# Nanobody mutations against dTTP/UTP pyrophosphatase

The target is dTTP/UTP pyrophosphatase from Oscillospiraceae.

Target sequence: MELILASGSPRRRQLLELYIKDFTVCASDFDEKAVQADTPEQLVEALARGKCLAVAGDHPDCLVVGSDTVVEVDGQVLGKPQDAEDAKRMLRALSGRTHAVHTGVCVSGGGRTESFVDSCKVRFFPLDEEEIERYTATAEPYDKAGAYAIQGRAALWLDRLEGDYYTIMGLPISRTARLIASFLAEKGGKR

Starting nanobody, numbered sequentially along the chain: QVQLQESGGGLVQAGGSLRLSCAASGTDISLDSMGWYRQAPGKEREFVATIDYDGDKVYADSVKGRFTISRDNAKNTVYLQMNSLKPEDTAVYYCAVYPELVLLFEIQKDYWGQGTQVTVSS

Here is the predicted structure of the unmutated complex.
Amino acid sequence: MELILASGSPRRRQLLELYIKDFTVCASDFDEKAVQADTPEQLVEALARGKCLAVAGDHPDCLVVGSDTVVEVDGQVLGKPQDAEDAKRMLRALSGRTHAVHTGVCVSGGGRTESFVDSCKVRFFPLDEEEIERYTATAEPYDKAGAYAIQGRAALWLDRLEGDYYTIMGLPISRTARLIASFLAEKGGKR
Amino acid sequence: QVQLQESGGGLVQAGGSLRLSCAASGTDISLDSMGWYRQAPGKEREFVATIDYDGDKVYADSVKGRFTISRDNAKNTVYLQMNSLKPEDTAVYYCAVYPELVLLFEIQKDYWGQGTQVTVSS
Repeated sequence: MELILASGSPRRRQLLELYIKDFTVCASDFDEKAVQADTPEQLVEALARGKCLAVAGDHPDCLVVGSDTVVEVDGQVLGKPQDAEDAKRMLRALSGRTHAVHTGVCVSGGGRTESFVDSCKVRFFPLDEEEIERYTATAEPYDKAGAYAIQGRAALWLDRLEGDYYTIMGLPISRTARLIASFLAEKGGKR
Repeated sequence: QVQLQESGGGLVQAGGSLRLSCAASGTDISLDSMGWYRQAPGKEREFVATIDYDGDKVYADSVKGRFTISRDNAKNTVYLQMNSLKPEDTAVYYCAVYPELVLLFEIQKDYWGQGTQVTVSS
């Protein structure tokens, strides 16, 4: 059975390669703006399912994996900053606090669809204005939800993580691999 | 080693246009996020535009509708088309890349070009 990653993300591709190297990447044209949800967790799961099922519809004989990731503080989803002042606003909202990163994963194949959400709590040290000014003068914030990249300079702000680091990277690979394996075992007809 | 070289700057009258280019080597920009930033004399560097690996674009409010970011992955080059230029756009323009392929055991960092001067006269 051919495996498809329904995501253009290079990070998700690299993470999936830790488990299986032979798969196809297929970009989703799913309308993300049409999705409504009551919580960030429900939103990210619905987005992951939407991306996955959009590709699965065109590939009925394939195993398809979809994923989505959001950054959240106080129930509010943070997107990409629109400019330096917006990036500073987001970083001030995260300063000295615990926020959450939620990643939804969906796997579809053989008439079966399953999804889950993995969440990681991220606590930052208090950030002073000089740190925020220096950071927003770099390239890191402007293409990242929440205005930061944990694997870059923002690593200097990390007080504590609770959960799976790879959820922050965009794919909780250990749980994802186990879910994929359960689909593959079922296709092999053995229990 | 990642290297970025900007070109296409110059002197232009208000209302005019310029196209900046940023040629990259030492990285495959098709998998990267690329951006343009600028710094006017006596001011801090500011964000202008980014394009990610999916082609999603983000612009600073001050340039929306006037500037367009794009890239040519075959030429490993990112562009900034600047139209309807204003004196306030006068700055050194820098290209930057944030390589997305650096994984697991490395601290990711951004890389910068040396800059190209854009001067807009009244």

All structures and binding effects here are computed, and none has been tested experimentally.

## Proline in place of Leu31, glutamine in place of Asp110

With Pro31 and Gln110, is the nanobody predicted to bind better, worse or equivalently? Equivalently, so the starting design remains the running best.

In the binder's CDR1 loop, Leu31 grazes the target's Pro10 and Arg13, while proline grazes only Pro10. In CDR3, Asp110 forms a salt bridge with the target's Arg153, rests against its Ala139 and hydrogen-bonds to that residue's backbone. Neutral glutamine loses the bridge, keeps the Ala139 contacts and adds packing against Thr138, suggesting that the charge is dispensable.

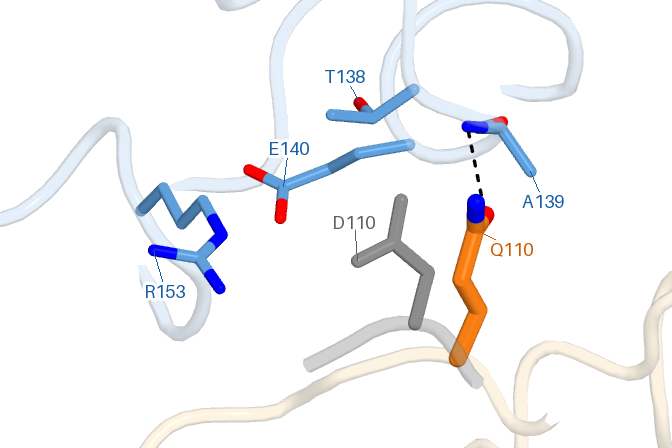
Glutamine in place of Asp110 near Thr138, Ala139, Glu140 and Arg153, with the old side chain gray, the new one orange and target residues blue. These views use one predicted model apiece and draw its polar contacts as dashes; some don't hold up in repeat predictions, and the text doesn't count them.

## Lysine in place of Leu31, threonine in place of Glu106

Do Lys31 and Thr106 leave predicted binding unchanged? No, it goes down.

The mutant has no reliable placement on the target, so its new contacts are unknown. The binder's Glu106, in CDR3, has no lasting contact to lose. Lysine brings a positive charge near the target's Arg13, making repulsion plausible, although the mutations are not tested separately.

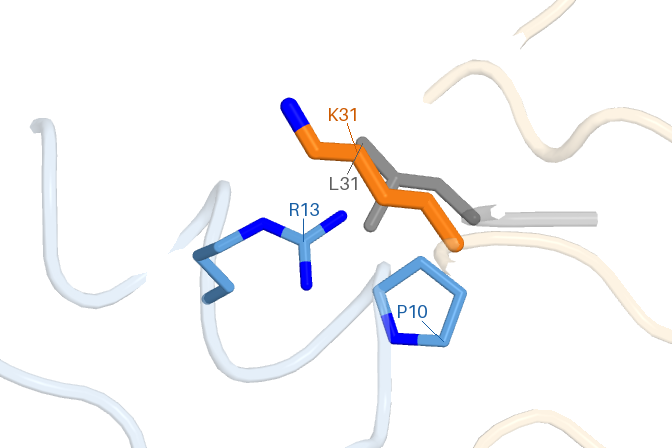
Lysine in place of Leu31 near the target's Pro10 and Arg13.

## Asparagine in place of Tyr53, valine in place of Tyr59

Are Asn53 and Val59 predicted to harm or help the complex? They harm it.

Both mutations remove aromatic rings from CDR2, and the resulting binding mode is uncertain. Tyr53 lies against the target's Gly8, Ser9 and Pro10, whereas Tyr59 only brushes its Gln82. A broad ring suits that stretch of small residues, and short, polar asparagine probably covers it poorly.

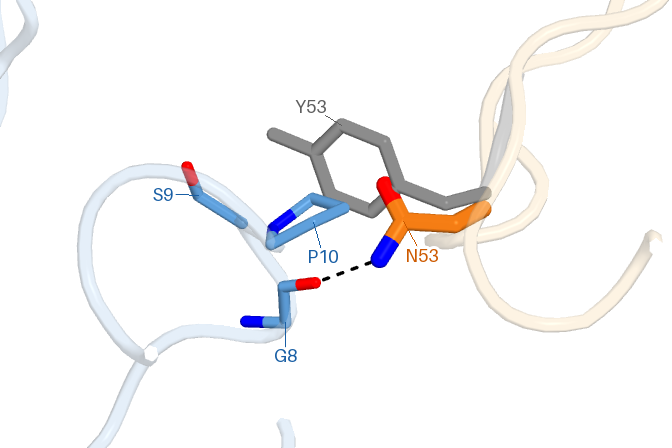
Asparagine in place of Tyr53 beside the target's Gly8, Ser9 and Pro10.

## Phenylalanine in place of Tyr98, leucine in place of Asp110

Should Phe98 and Leu110 make a better, worse or equivalent binder? A worse one, by prediction.

No dependable arrangement emerges. Tyr98, in CDR3, sits against the target's Glu140, Lys144 and Ala149, and phenylalanine keeps its ring but lacks the hydroxyl. Leucine cannot reproduce Asp110's hydrogen bond or salt bridge. Either loss of polarity could matter in these charged surroundings.

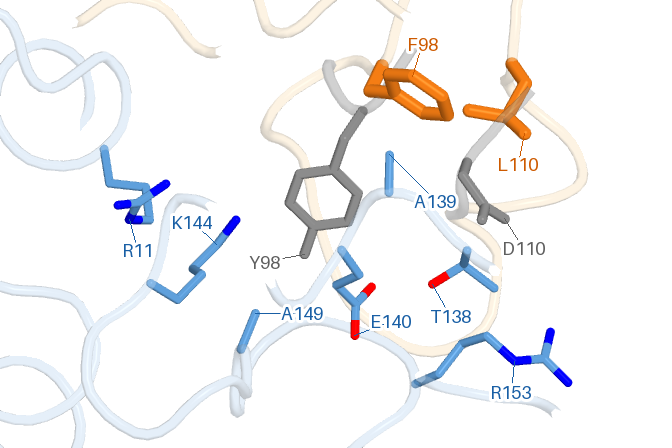
Phenylalanine in place of Tyr98 and leucine in place of Asp110, with target residues including Ala139, Glu140, Lys144 and Arg153.

## Aspartate in place of Tyr53, aspartate in place of Glu100

Is modeled binding unchanged with Asp53 and Asp100? No, it falls.

The binder's Glu100, in CDR3, leans on the target's Pro10 and forms salt bridges with its Arg11 and Lys144, despite the nearby negative Asp143. Aspartate has the same charge but may be too short to span those partners. The ring at position 53 is also gone again, and with the mutant's placement uncertain, neither explanation can be singled out.

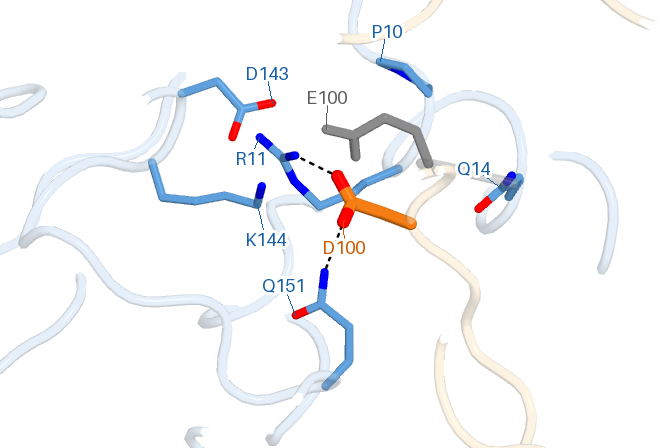
Aspartate in place of Glu100 near the target's Pro10, Arg11, Asp143 and Lys144.

## Arginine in place of Val58, isoleucine in place of Leu101

Are Arg58 and Ile101 expected to be harmful or helpful? Helpful, and this mutant becomes the running best.

In CDR2, Val58 only skims the target's Lys80, Pro81, Gln82 and Tyr142. The longer arginine settles against Lys80, despite their shared charge. In CDR3, Leu101 contacts the target's Gln14 and hydrogen-bonds to it through its own backbone. Isoleucine rests on Pro10 instead, while the binder's Val102 takes over the backbone bond. Closer packing at either site may explain the gain.

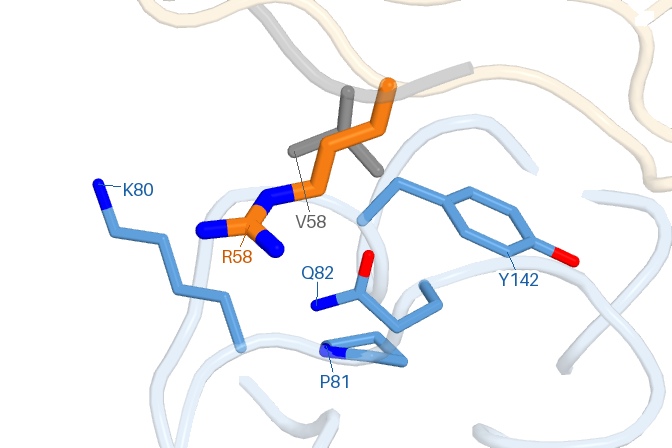
Arginine in place of Val58 beside the target's Lys80, Pro81, Gln82 and Tyr142.

## Histidine in place of Asp54, tryptophan in place of Asp110

Do His54 and Trp110 give a better, worse or equivalent predicted binder? A much worse one.

The mutant finds no convincing position. Asp54, in CDR2, makes only glancing contact with the target's Gly8, so Asp110 has more to lose. Bulky tryptophan may crowd the loop around the target's Ala139 while giving up the salt bridge, though histidine could also contribute.

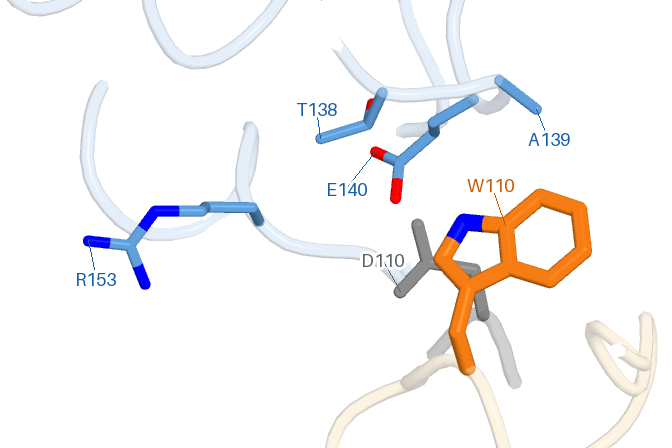
Tryptophan in place of Asp110 near the target's Thr138, Ala139, Glu140 and Arg153.

## Threonine in place of Ser33, glutamate in place of Tyr98

Do Thr33 and Glu98 leave expected binding unchanged? No, it drops sharply.

Ser33, in CDR1, fits against the target's Asp143 and hydrogen-bonds to it. Threonine keeps a hydroxyl but adds a methyl group that may not fit. Glutamate removes Tyr98's ring and puts a negative charge near the target's Glu140. These remain possible causes, since the mutant's own contacts are unresolved.

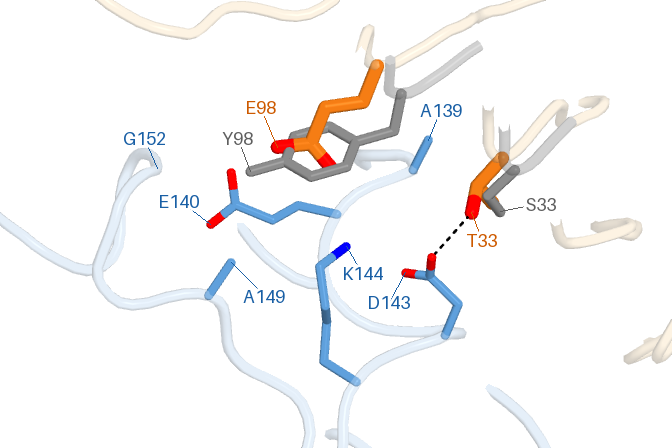
Glutamate in place of Tyr98 and threonine in place of Ser33, with target residues including Glu140, Asp143, Lys144 and Ala149.

## Threonine in place of Arg58, tyrosine in place of Asp110

Are Thr58 and Tyr110 harmful or helpful to the modeled complex? Very harmful.

Threonine returns position 58 to roughly valine's size, probably too short for arginine's contact with the target's Lys80. Tyrosine puts another large ring where Asp110 meets the target's Ala139. No trustworthy complex is available to show which matters more.

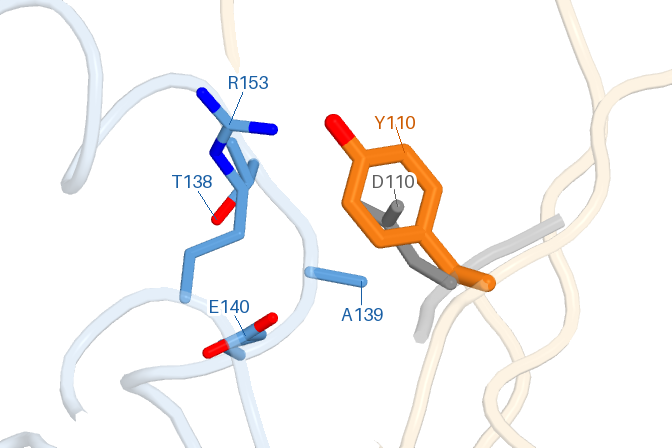
Tyrosine in place of Asp110 near the target's Thr138, Ala139, Glu140 and Arg153.

## Threonine in place of Lys57, glutamate in place of Tyr59

With Thr57 and Glu59, is predicted binding better, worse or equivalent? Better, and both mutations join the running best.

Position 57, in CDR2, makes no lasting target contact with either residue. Tyr59 only brushes the target's Gln82 and Asp83, whereas Glu59 hydrogen-bonds to Gln82 through its own backbone. The binder's Arg58 also gains a hydrogen bond to the backbone of the target's Tyr142, though its charge now lies close to Lys80. The benefit may come from CDR2 settling differently, more than from glutamate's charge.

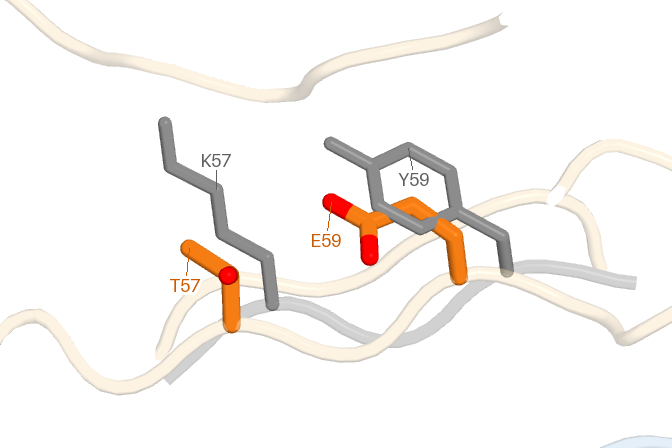
Glutamate in place of Tyr59 and threonine in place of Lys57, with no target residue close enough to be drawn.

## Aspartate in place of Leu31, proline in place of Leu104

Is computed binding unchanged with Asp31 and Pro104? No, it rises, giving a new running best.

Where Leu31 grazes the target's Pro10, aspartate packs against it and forms a salt bridge with Arg13 in the same helix. Charge pairing would fit the earlier loss with lysine here. Position 104, in CDR3, has no persistent contact before or after, but proline could alter the loop's shape. The gain comes despite the binder's Gln108 losing its backbone hydrogen bond with the target's Gln151.

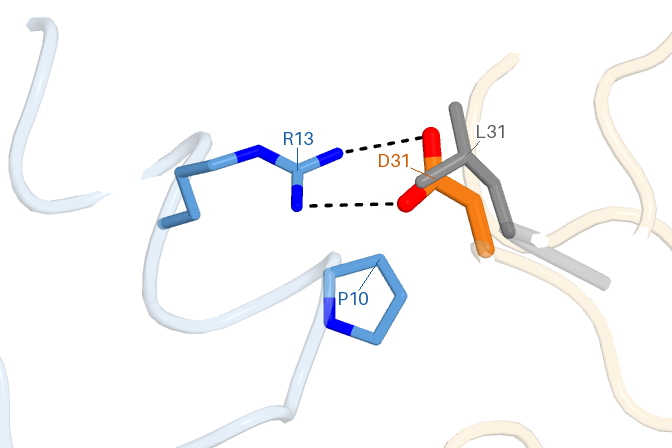
Aspartate in place of Leu31 beside the target's Pro10 and Arg13.

## Lysine in place of Tyr98, isoleucine in place of Gln108

Are Lys98 and Ile108 predicted to harm or help? They do considerable harm.

In the running best, Tyr98 lies against the target's Glu140 and Ala149 and hydrogen-bonds to the backbone of Gly152. Gln108, also in CDR3, rests on the target's Gln151. The mutant cannot be placed reliably. Every replacement for Tyr98 so far accompanies a loss, suggesting that ring and hydroxyl both matter, though each comes with a second mutation.

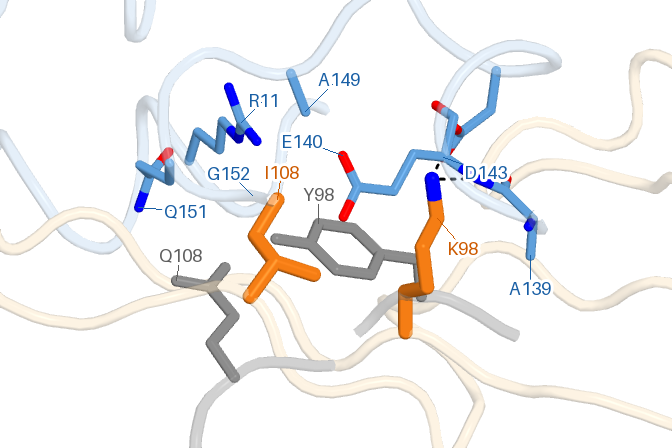
Lysine in place of Tyr98 and isoleucine in place of Gln108, with target residues including Glu140, Ala149, Gln151 and Gly152.

## Asparagine in place of Arg58, glutamate in place of Asp110

Should Asn58 and Glu110 bind better, worse or equivalently? Far worse, according to the prediction.

Asparagine gives up Arg58's packing against the target's Lys80 but hydrogen-bonds to the backbones of Pro81 and Tyr142. Glutamate keeps Asp110's contacts and adds others with the target's Thr138 and Glu140. Elsewhere, the binder's Tyr37, Lys64 and Gln108 gain hydrogen bonds, while its Arg45 loses one to the target's Ala137. These contacts do not explain so large a drop.

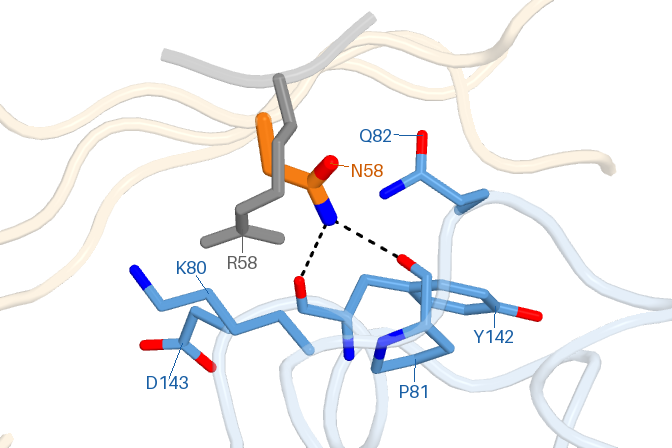
Asparagine in place of Arg58 near the target's Lys80, Pro81, Gln82 and Tyr142.

## Tyrosine in place of Ser33, valine in place of Ile101

Do Tyr33 and Val101 leave predicted binding unchanged? No, it falls steeply.

Valine still rests on the target's Pro10. Tyrosine still touches the target's Asp143 but loses serine's hydrogen bond. The binder's Glu59 also loses its bond to the target's Gln82, while new contacts appear, including a salt bridge from the binder's Glu44 to the target's Lys88. The larger residue at position 33 may shift the whole nanobody.

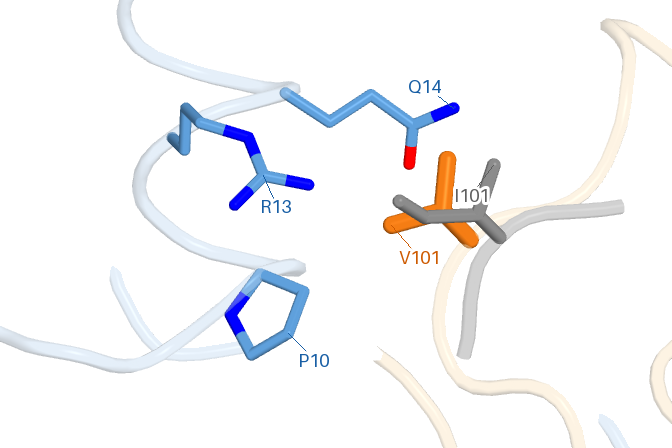
Valine in place of Ile101 near the target's Pro10, Arg13 and Gln14.

## Tyrosine in place of Asp31, lysine in place of Asp110

Are Tyr31 and Lys110 expected to be harmful or helpful? Severely harmful.

The mutations remove the acids that pair with the target's Arg13 and Arg153, and no credible binding mode remains. Since neutral glutamine appears tolerated at position 110, lysine's length and repulsion from Arg153 may matter more there than the missing bridge.

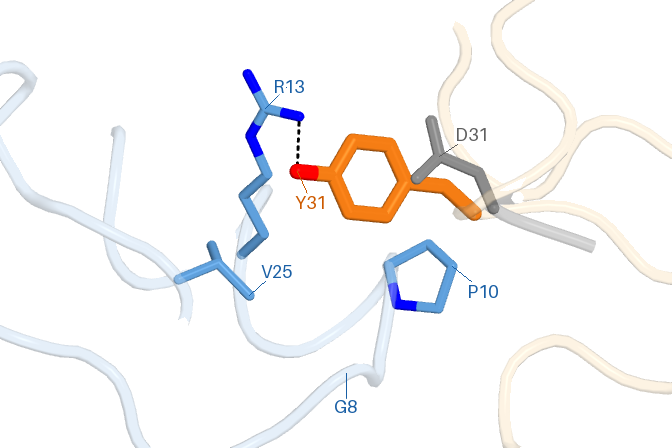
Tyrosine in place of Asp31 near the target's Gly8, Pro10, Arg13 and Val25.

## Glutamate in place of Asp52, glycine in place of Phe105

Do Glu52 and Gly105 make a better, worse or equivalent binder in the model? A better one, which becomes the running best.

Asp52, in CDR2, forms a salt bridge with the target's Lys80. The longer glutamate keeps it and also packs against Lys80 and Asp143, plausibly filling the site better. Position 105, in CDR3, has no steady contact either way, although glycine could help indirectly by freeing the loop.

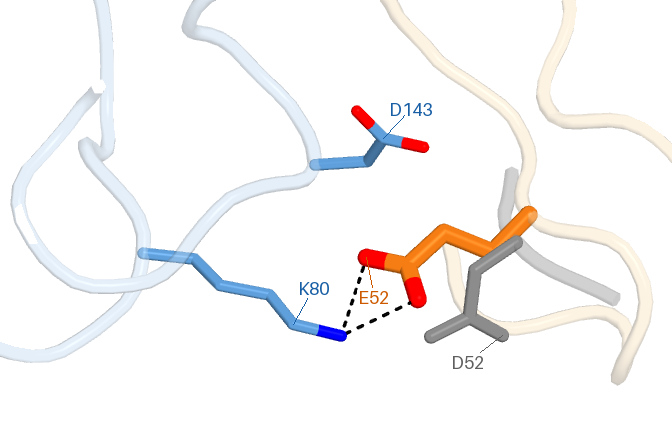
Glutamate in place of Asp52 beside the target's Lys80 and Asp143.

## The final design

The best design overall carries Asp31, Glu52, Thr57, Arg58, Glu59, Ile101, Pro104 and Gly105. It is predicted to bind far better than the start, with a confidently modeled interface.

Final sequence: QVQLQESGGGLVQAGGSLRLSCAASGTDISDDSMGWYRQAPGKEREFVATIEYDGDTREADSVKGRFTISRDNAKNTVYLQMNSLKPEDTAVYYCAVYPEIVLPGEIQKDYWGQGTQVTVSS

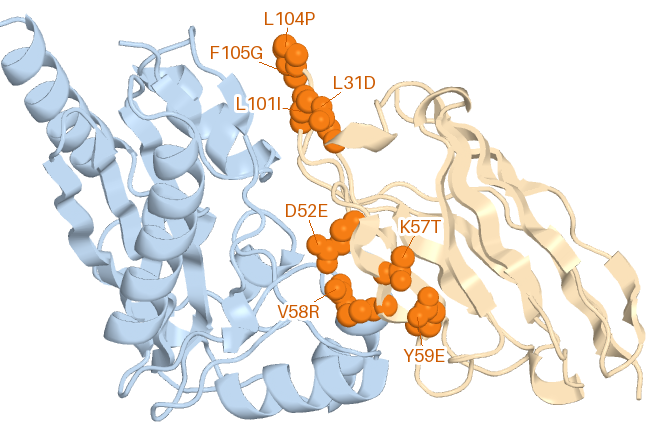
The final complex, with the target pale blue, the binder pale orange and side chains that differ from the start as orange spheres.

## What this target wants

The predictions favor acids facing the target's basic residues: the binder's Asp31 at Arg13, Glu52 at Lys80, and Glu100 between Arg11 and Lys144. They favor small, hydrogen-bonding Ser33 against the target's Asp143, and long Arg58 along its Lys80 to Gln82 loop, beside the backbone bond from Glu59.

Aromatic residues supply much of the packing. The binder's Tyr53 covers the target's Gly8 to Pro10, and Tyr98 meets Glu140 and Ala149. Framework residues Tyr37, Phe47 and Trp112, never mutated here, lie around the target's Ala139 and Tyr142.

Position 110 appears to suit aspartate or glutamine bonded to the target's Ala139 backbone, and the Arg153 bridge is absent from the final model. The predictions disfavor hydrophobic, aromatic or positive residues at 110, and even glutamate accompanies a large loss. They also argue against lysine or tyrosine at 31, enlarging Ser33, shortening Arg58 or Glu100, and replacing Tyr53 or Tyr98. Because all mutations come in pairs, each single-position preference remains an inference.